Designing a minibinder against a Paenibacillus BC1872 family protein

The surface that the binder covers on this BC1872 family protein, from an unclassified Paenibacillus, is built from helices, strands and a connecting loop. It mixes aromatic and aliphatic side chains with several charged ones. The binder is a helical miniprotein of 92 residues.

Target sequence, which may be one domain of the full protein: MIEFNSGLTNIYELTRSNLLELIDNNEILSSRSHCRRFIQHFELWPHEKQNYYIAVEVMRWIPNSPDIGYFATQDKFVSMHSFKPSECIFSAFSVYEHILIENRTSLIPCTNKGGRCWALKFDDLVIETSKTAEMAICKSSIIINYILRTKCA

Starting binder sequence: DEDEEEDEEEIRKLLRQLGEALEDYRAKAARGGLSEAKLDLLRMRIRYVALRVAQVKGLPWSDDQLGKTIANLIEAFPEDADQLRAAARALQ

Structure prediction before any mutation:
Amino acid sequence: MIEFNSGLTNIYELTRSNLLELIDNNEILSSRSHCRRFIQHFELWPHEKQNYYIAVEVMRWIPNSPDIGYFATQDKFVSMHSFKPSECIFSAFSVYEHILIENRTSLIPCTNKGGRCWALKFDDLVIETSKTAEMAICKSSIIINYILRTKCA
Amino acid sequence: DEDEEEDEEEIRKLLRQLGEALEDYRAKAARGGLSEAKLDLLRMRIRYVALRVAQVKGLPWSDDQLGKTIANLIEAFPEDADQLRAAARALQ
């Protein structure tokens, strides 16, 4: 049922870097618009639900059960308590690495009318902002993931 | 005072995470084989945790004056000064 192969072979994992390098500004803009309402709802979810969604839908990990953890690969199990990307920067940075586009993505502190915030950028284009880097990463990963799923369709 | 206790616990957690981020960076940088982009990711994590400590403590902080931010952290956390100096060196 769940297939794991430690030297291969999730096609998504083999092609993710190539697909990420094909993303352009128009895809970011349209996908940002498409995902806007969902991200507004996501922001209001409790952290546990946010973390689960990112683990399963963005990282593509296989849940073992809702309160135990995930199989990231055949050889790697991640407990639910060790992966909290909405509130822990180490978890968030593993999500950032998952969606990293070399030389094009950056995480920048910023200031807006609500005070200091964090923005994840693609070239000169802001993907998402939030009061924490963790949430800026999570919200941006939803948009990038949508693009990746569209390219794999 | 419950808010102050929560902030101090968060700061202790963040200072532990800073040490972990530094050890990870140093080990991987010493081993070699990582691209500059991957090394920058590790530095960005160190940078973020240091800025977050300053933010929670209520110290002045700024990404474009990171050296001054870390100097303020050293004054506020003298028991962590060696770690904070190591962070400054990693981020240069």

All structures and effects described here come from a structural model, so they are plausible predictions that no measurement has checked. Each design is made from the best one so far, called the template, and is compared with it. Replacements always refer to binder residues. The first template is the starting binder, which the model cannot place on the target with confidence.

1. A37S, in the binder's second helix, makes no appreciable difference in silico. Serine adds a hydroxyl to a small side chain, but the binder's position is as uncertain after the replacement as before, so no contact can be assigned to either residue. The starting binder remains the template.

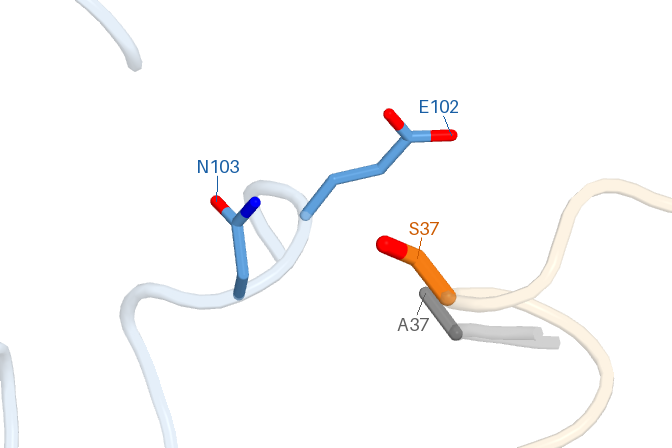
A37S near target E102 and N103, with the old side chain in gray, the new one in orange and target residues in blue, as in all the close-ups. The close-ups each come from a single predicted structure, whose polar contacts are dashed; the description keeps to bonds found in a majority of the models.

2. K38M/L41D is disfavored by the calculation. Both positions lie in the second helix, where the pair removes a positive charge and turns a hydrophobic leucine into an acid. Neither this design nor the template docks reliably, so there are no contacts to explain the decline. Both replacements are dropped.

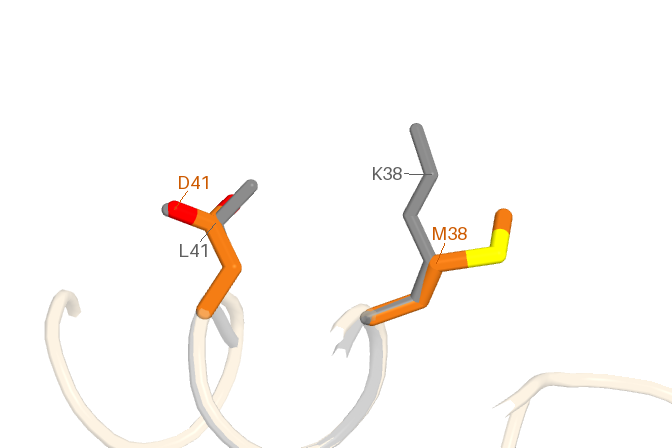
K38M/L41D, with the old binder laid onto the new pose and no target residue close enough to draw.

3. Y48H/D63E underperforms in silico. It puts a smaller, more polar ring in the second helix and lengthens an acidic side chain in a loop. The binder still has no dependable placement, and the effects of the two replacements cannot be separated. The template is unchanged.

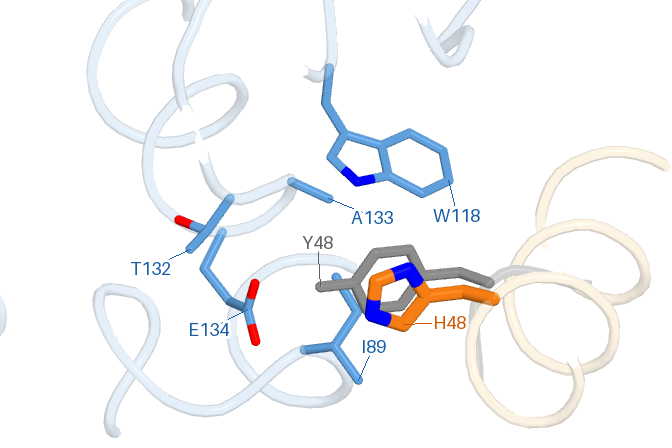
Y48H with target I89, W118, T132, A133 and E134.

4. E20Q, in the first helix, is neither favored nor disfavored by the calculation. The model does now place the binder, with Q20 lying against target F90. A neutral amide may be an easier neighbor for a phenyl ring than a carboxylate is, but the contact brings no overall gain, and E20 stays.

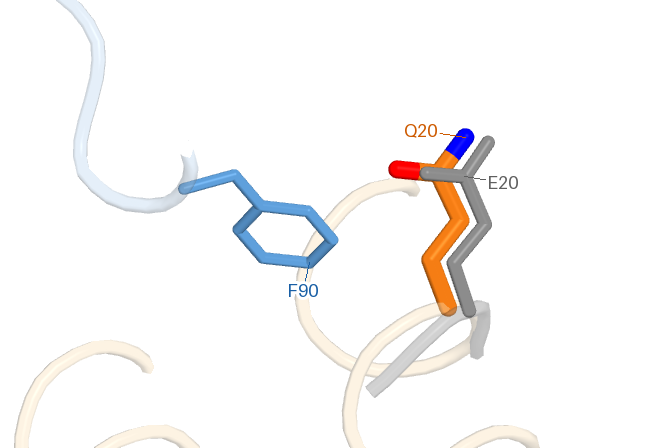
E20Q beside target F90.

5. With L51Q, the binder underperforms in silico. A hydrophobic side chain in the second helix becomes a polar one of similar size. Losing nonpolar surface could be the cost, although no contact supports that reading, since the docking is uncertain with either residue. Leucine is retained.

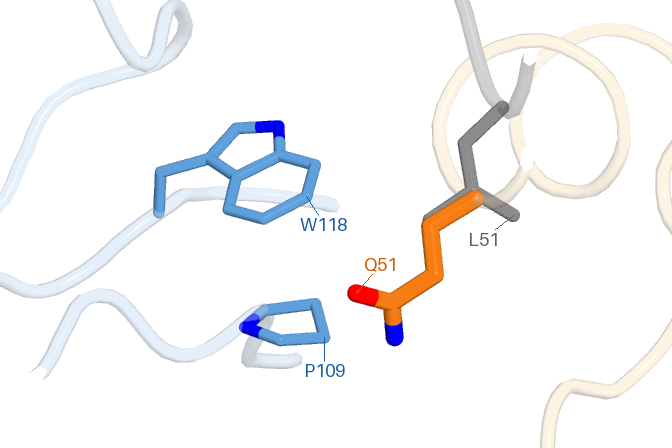
L51Q with target P109 and W118.

6. R45M is favored by the calculation. The template has no settled position on the target, whereas this design does, with M45 in the second helix resting on target F90 and F93. Methionine is flexible and uncharged, and its sulfur and nonpolar carbons fit well against aromatic rings. It probably covers these phenylalanines without the cost of drawing arginine's charge away from water. This single replacement is carried forward in the new template.

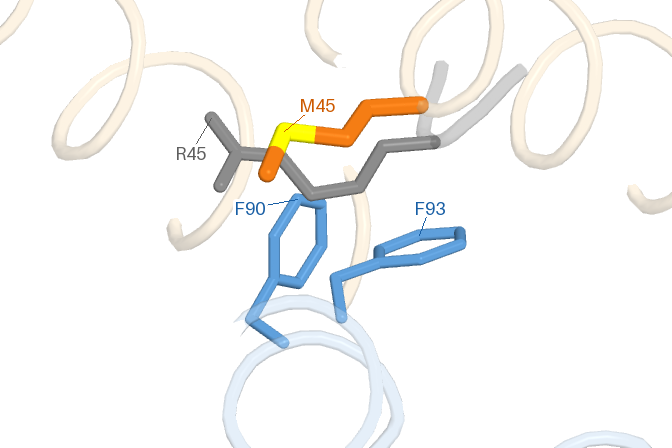
R45M with target F90 and F93.

7. L41I/M44K outperforms the template in silico. In the second helix, L41 contacts target E97, and I41 keeps that contact while also reaching Y96. One turn along, M44 lies against target Y96 and L107. K44 gives up L107, contacts F93 and Y96, and forms a hydrogen bond to the backbone of T105. Lysine seems suited to this spot because its carbon chain can run along aromatic rings while its amine reaches a backbone carbonyl. Either replacement could account for the gain, and both enter the template.

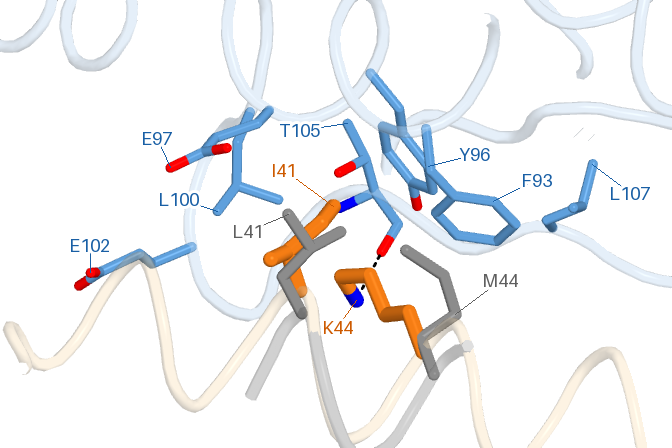
L41I/M44K with target F93, Y96, E97, L100, E102, T105 and L107.

8. L14V/K44E/R47I is strongly disfavored by the calculation, and the model can no longer place the binder reliably. In the template, L14 of the first helix only grazes target I89. K44 has its aromatic contacts and its bond to T105, while R47, also in the second helix, hydrogen-bonds to the backbone of target L107. Neither glutamate nor isoleucine can donate a side-chain hydrogen bond to a carbonyl, and E44 also brings negative charge near target E102. These are likely causes, though the three replacements are not tested apart. None is kept.

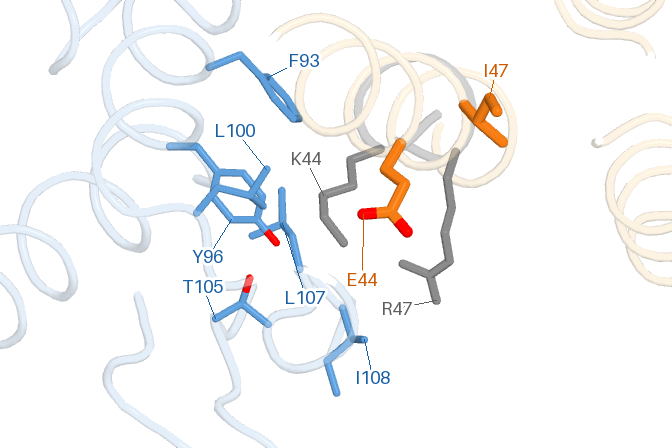
K44E and R47I, laid onto the template's pose, with target F93, Y96, L100, T105, L107 and I108.

9. Q17E/Y48E underperforms by a wide margin in silico. In the template, Q17 of the first helix leans on target F90, and Y48 sits among target I89, F93, W118 and A133. With glutamate at both positions, the docking becomes uncertain. Replacing a broad aromatic ring with a carboxylate in such nonpolar surroundings looks like the more damaging change, but the new charge beside F90 may contribute. The template keeps Q17 and Y48.

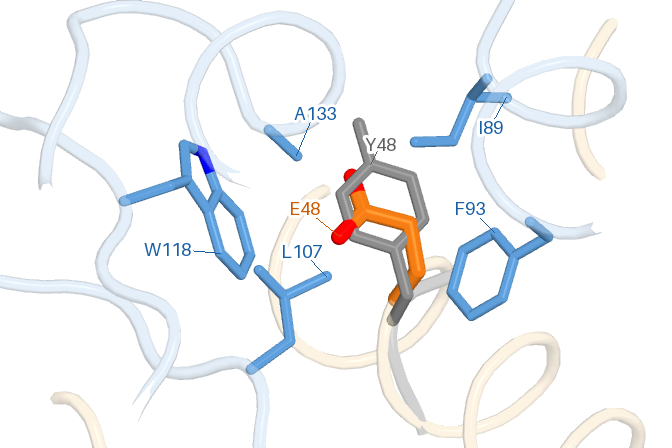
Y48E, laid onto the template's pose, with target I89, F93, L107, W118 and A133.

10. The calculation strongly disfavors A37D/R47V, which also leaves the binder without a reliable placement. A37 only brushes target E102 in the template, so an aspartate there would set one acid beside another. Valine at 47 cannot reproduce the arginine's hydrogen bond to the backbone of target L107. Charge repulsion, the missing bond or both could be responsible, and the pair is discarded.

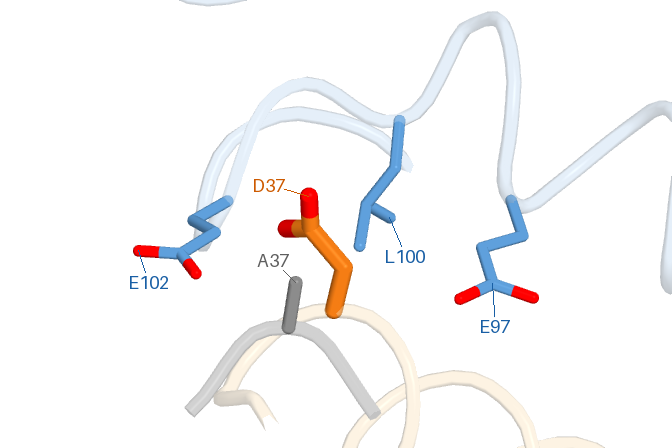
A37D, laid onto the template's pose, with target E97, L100 and E102.

11. I41V/M45R heavily underperforms in silico. The shorter V41 still touches target E97 but no longer reaches Y96. R45 lies against target F90 and F93, just as M45 does. Elsewhere, binder E20 takes over from Q17 against F90, and binder Q55 gains a hydrogen bond to target W118. Since design 6 isolates the advantage of methionine over arginine, the reversal probably explains part of the loss, and it suggests that reaching the phenylalanines is not enough without suitable chemistry. I41 and M45 stay.

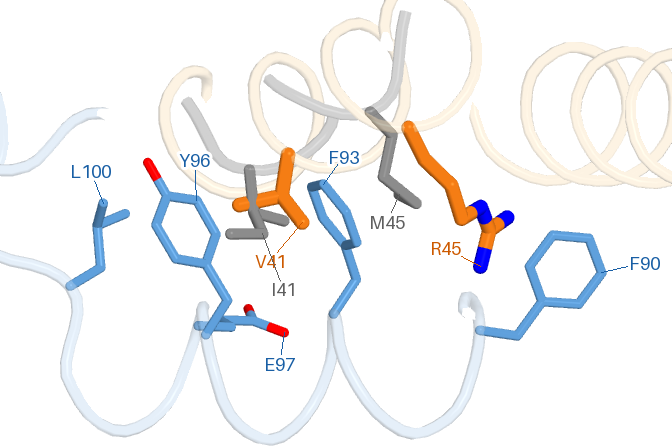
I41V/M45R with target F90, F93, Y96, E97 and L100.

12. D40N, in the second helix, is favored by the calculation. D40 makes only glancing contact with target E102 and N103, whereas N40 settles against E102, and binder K44 now contacts E102 too. Asparagine keeps roughly the shape of aspartate but drops the charge and can donate hydrogen bonds. The likely benefit is relief of repulsion, which lets this part of the helix sit against the target's acidic loop. This design becomes the template.

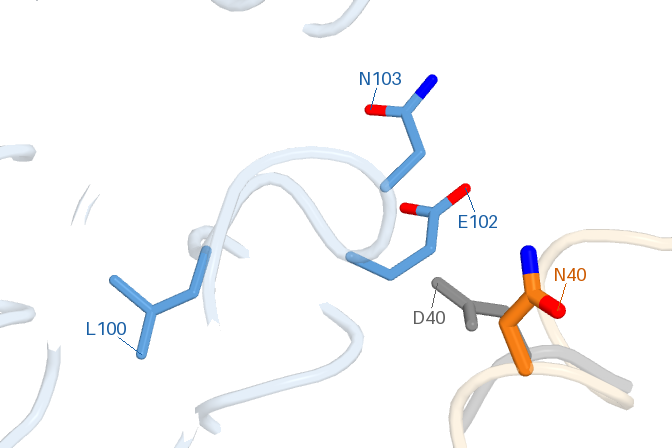
D40N with target L100, E102 and N103.

13. R47F is strongly disfavored by the calculation. The hydrogen bond from R47 to the backbone of target L107 disappears, and F47 finds no lasting contact in its place. Binder K44 also loses a hydrogen bond that it makes to the backbone of target E102 in the template. Here position 47 changes alone, and the result suggests that a long hydrogen-bond donor serves it better than hydrophobic bulk, even with nonpolar target residues nearby. That would also fit designs 8 and 10. Arginine is retained.

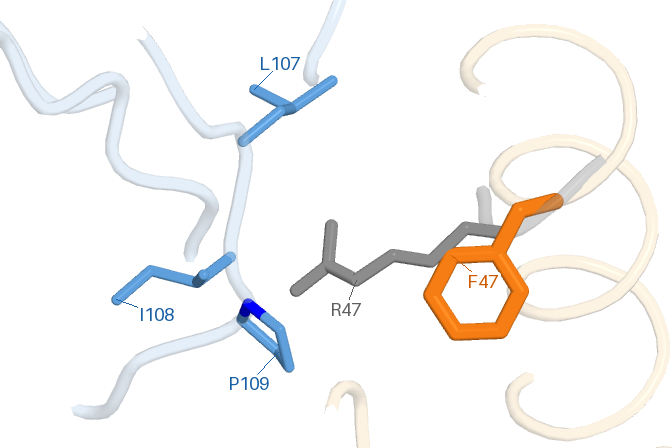
R47F with target L107, I108 and P109.

14. Y25H/R47M underperforms in silico. Position 25, in the first helix, has no persistent target contact with either ring. M47 has none either, and the bond to the L107 backbone is again lost. Neighboring contacts shift: binder N40 touches and hydrogen-bonds to target E97, I41 trades target Y96 and E102 for F90, and K44 loses its bond to the E102 backbone. The decline is smaller than with phenylalanine, perhaps because methionine is closer to arginine in shape, though Y25H clouds that comparison. Neither replacement is adopted.

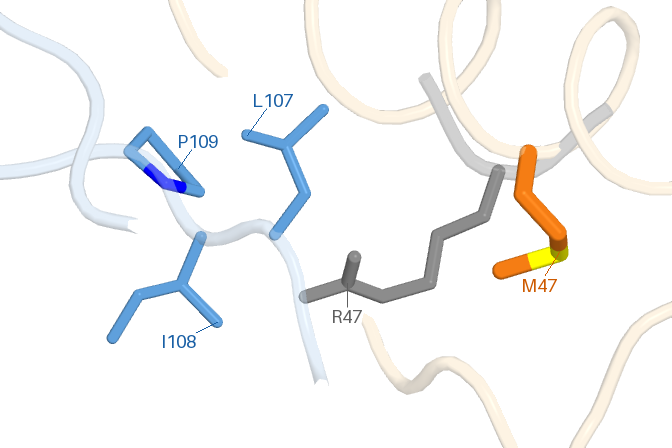
R47M with target L107, I108 and P109.

15. With V53I, the binder outperforms the template in silico. Neither valine nor isoleucine at this position in the second helix makes a sustained contact with the target, so the interface does not explain the gain. The extra carbon might improve packing within the binder, but that is conjecture. I53 is carried forward.

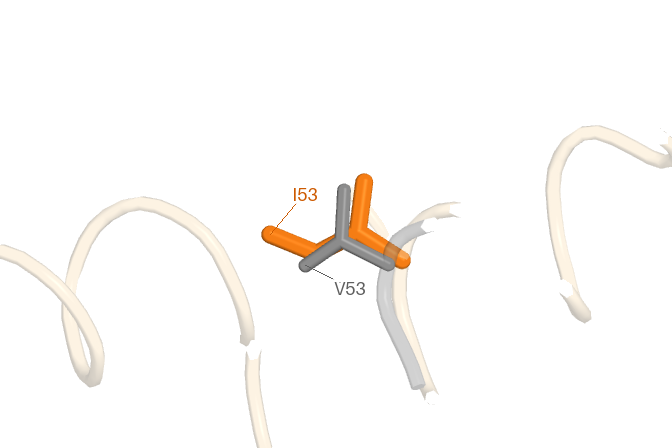
V53I, with no target residue close enough to draw.

16. A21G/I41L/L51V is disfavored by the calculation. Position 21, in the first helix, skims target F90 both before and after. L41 keeps the isoleucine's contacts with target Y96, E97 and E102 and adds F93, while V51 touches target W118 as L51 does. Binder Q17 moves from target F90 to C88 and the backbone of I89, and binder K13 hydrogen-bonds to the backbone of target E87. Meanwhile, binder E20 leaves F90 and K44 stops resting against E102. Poorer coverage of F90 may matter, and glycine and valine both support a helix less well than the residues they replace. No single replacement can be blamed, and the template stands.

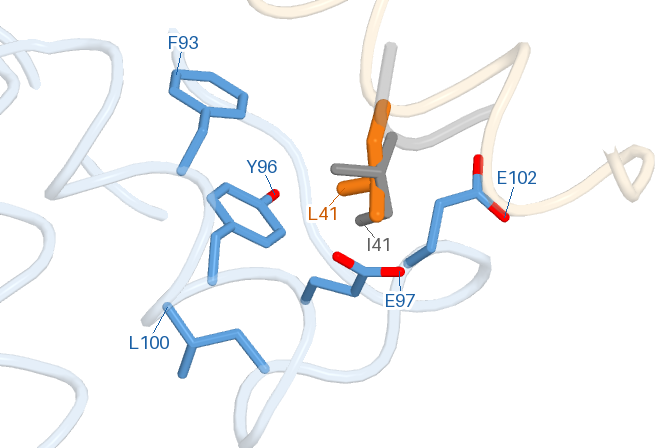
I41L with target F93, Y96, E97, L100 and E102.

17. I41T/Y48R falls far below the template in silico, and the docking becomes unreliable. In the template, I41 lies against target Y96, E97 and E102, and Y48 against target I89, L107, W118 and A133. Threonine is smaller and more polar than isoleucine, and arginine brings a charge into the tyrosine's hydrophobic setting. Together with designs 3 and 9, this suggests that position 48 suits a large, uncharged aromatic residue, although each of those designs also carries another replacement. Both replacements are dropped.

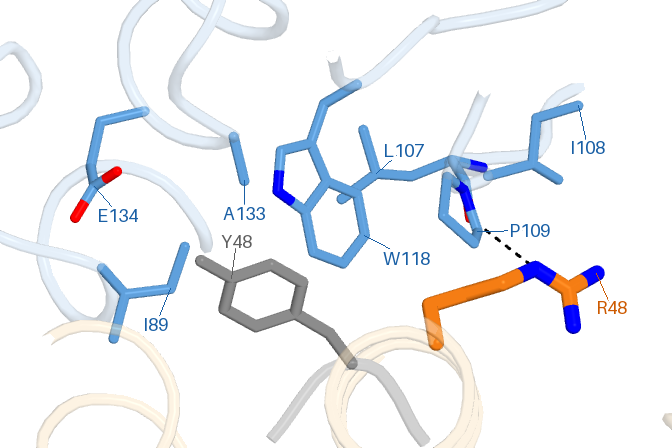
Y48R with target I89, L107, I108, P109, W118, A133 and E134.

18. L15F/E20R/W61H is favored by the calculation. Position 15, in the first helix, has no stable target contact as either leucine or phenylalanine. R20 lies against target F90 as E20 does, and in the loop H61 keeps the tryptophan's contact with target P109. Binder Q55 gains a backbone hydrogen bond with target R116, and binder D63 shifts from target P109 to I108. Arginine could interact favorably with the face of the F90 ring, and the smaller histidine could let the loop resettle, but the gain belongs to the three replacements as a group. All are carried forward.

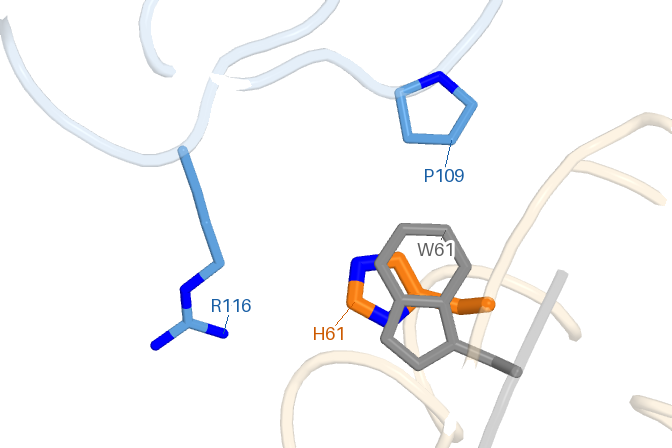
W61H with target P109 and R116.

The best design overall is design 18, which differs from the start by L15F/E20R/D40N/L41I/M44K/R45M/V53I/W61H. It far outperforms the starting binder in silico, and its interface is predicted with confidence.

Final binder sequence: DEDEEEDEEEIRKLFRQLGRALEDYRAKAARGGLSEAKLNILRKMIRYVALRIAQVKGLPHSDDQLGKTIANLIEAFPEDADQLRAAARALQ

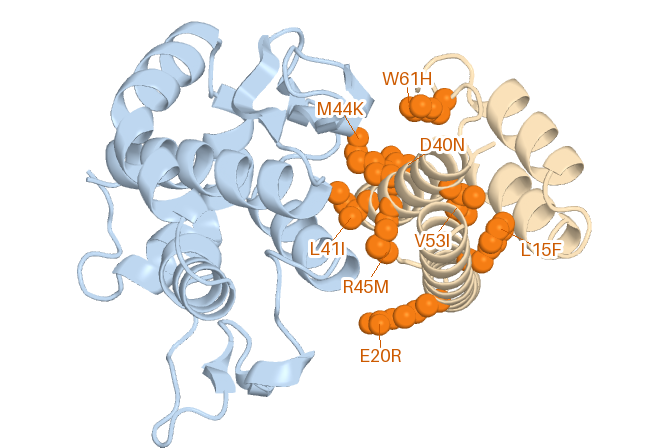
The whole final complex, with the target in pale blue, the binder in pale orange and the side chains that differ from the start as orange spheres.

Against this target, the predictions favor a binder whose second helix lays uncharged side chains over the aromatic patch. Methionine at binder position 45 covers target F90 and F93, and tyrosine at 48 sits among target I89, F93, L107, W118 and A133. Isoleucine at 41 meets target Y96, E97 and E102, and leucine at 51 meets target P109 and W118. Around this center, binder Q17, R20 and A21 cover F90, R52 contacts W118, Q55 contacts R116, and H61 and D63 reach P109 and I108.

Along the target's acidic loop and the adjoining strand, the predictions favor hydrogen-bond donors. Asparagine at binder position 40 bonds to target E102, and lysine at 44 bonds to the backbones of E102 and T105 while lying along F93 and Y96. Arginine is also preferred at 47. It bonds to the L107 backbone in earlier templates, although that bond is not among the final design's contacts. Isoleucine at 53 helps without touching the target.

The predictions argue against an acid at binder position 40, arginine at 45 and a hydrophobic residue at 47. Less directly, because the evidence comes from combined replacements, they also discourage acids at 37 and 44, a charge at 48, and smaller or polar side chains at 41 and 51.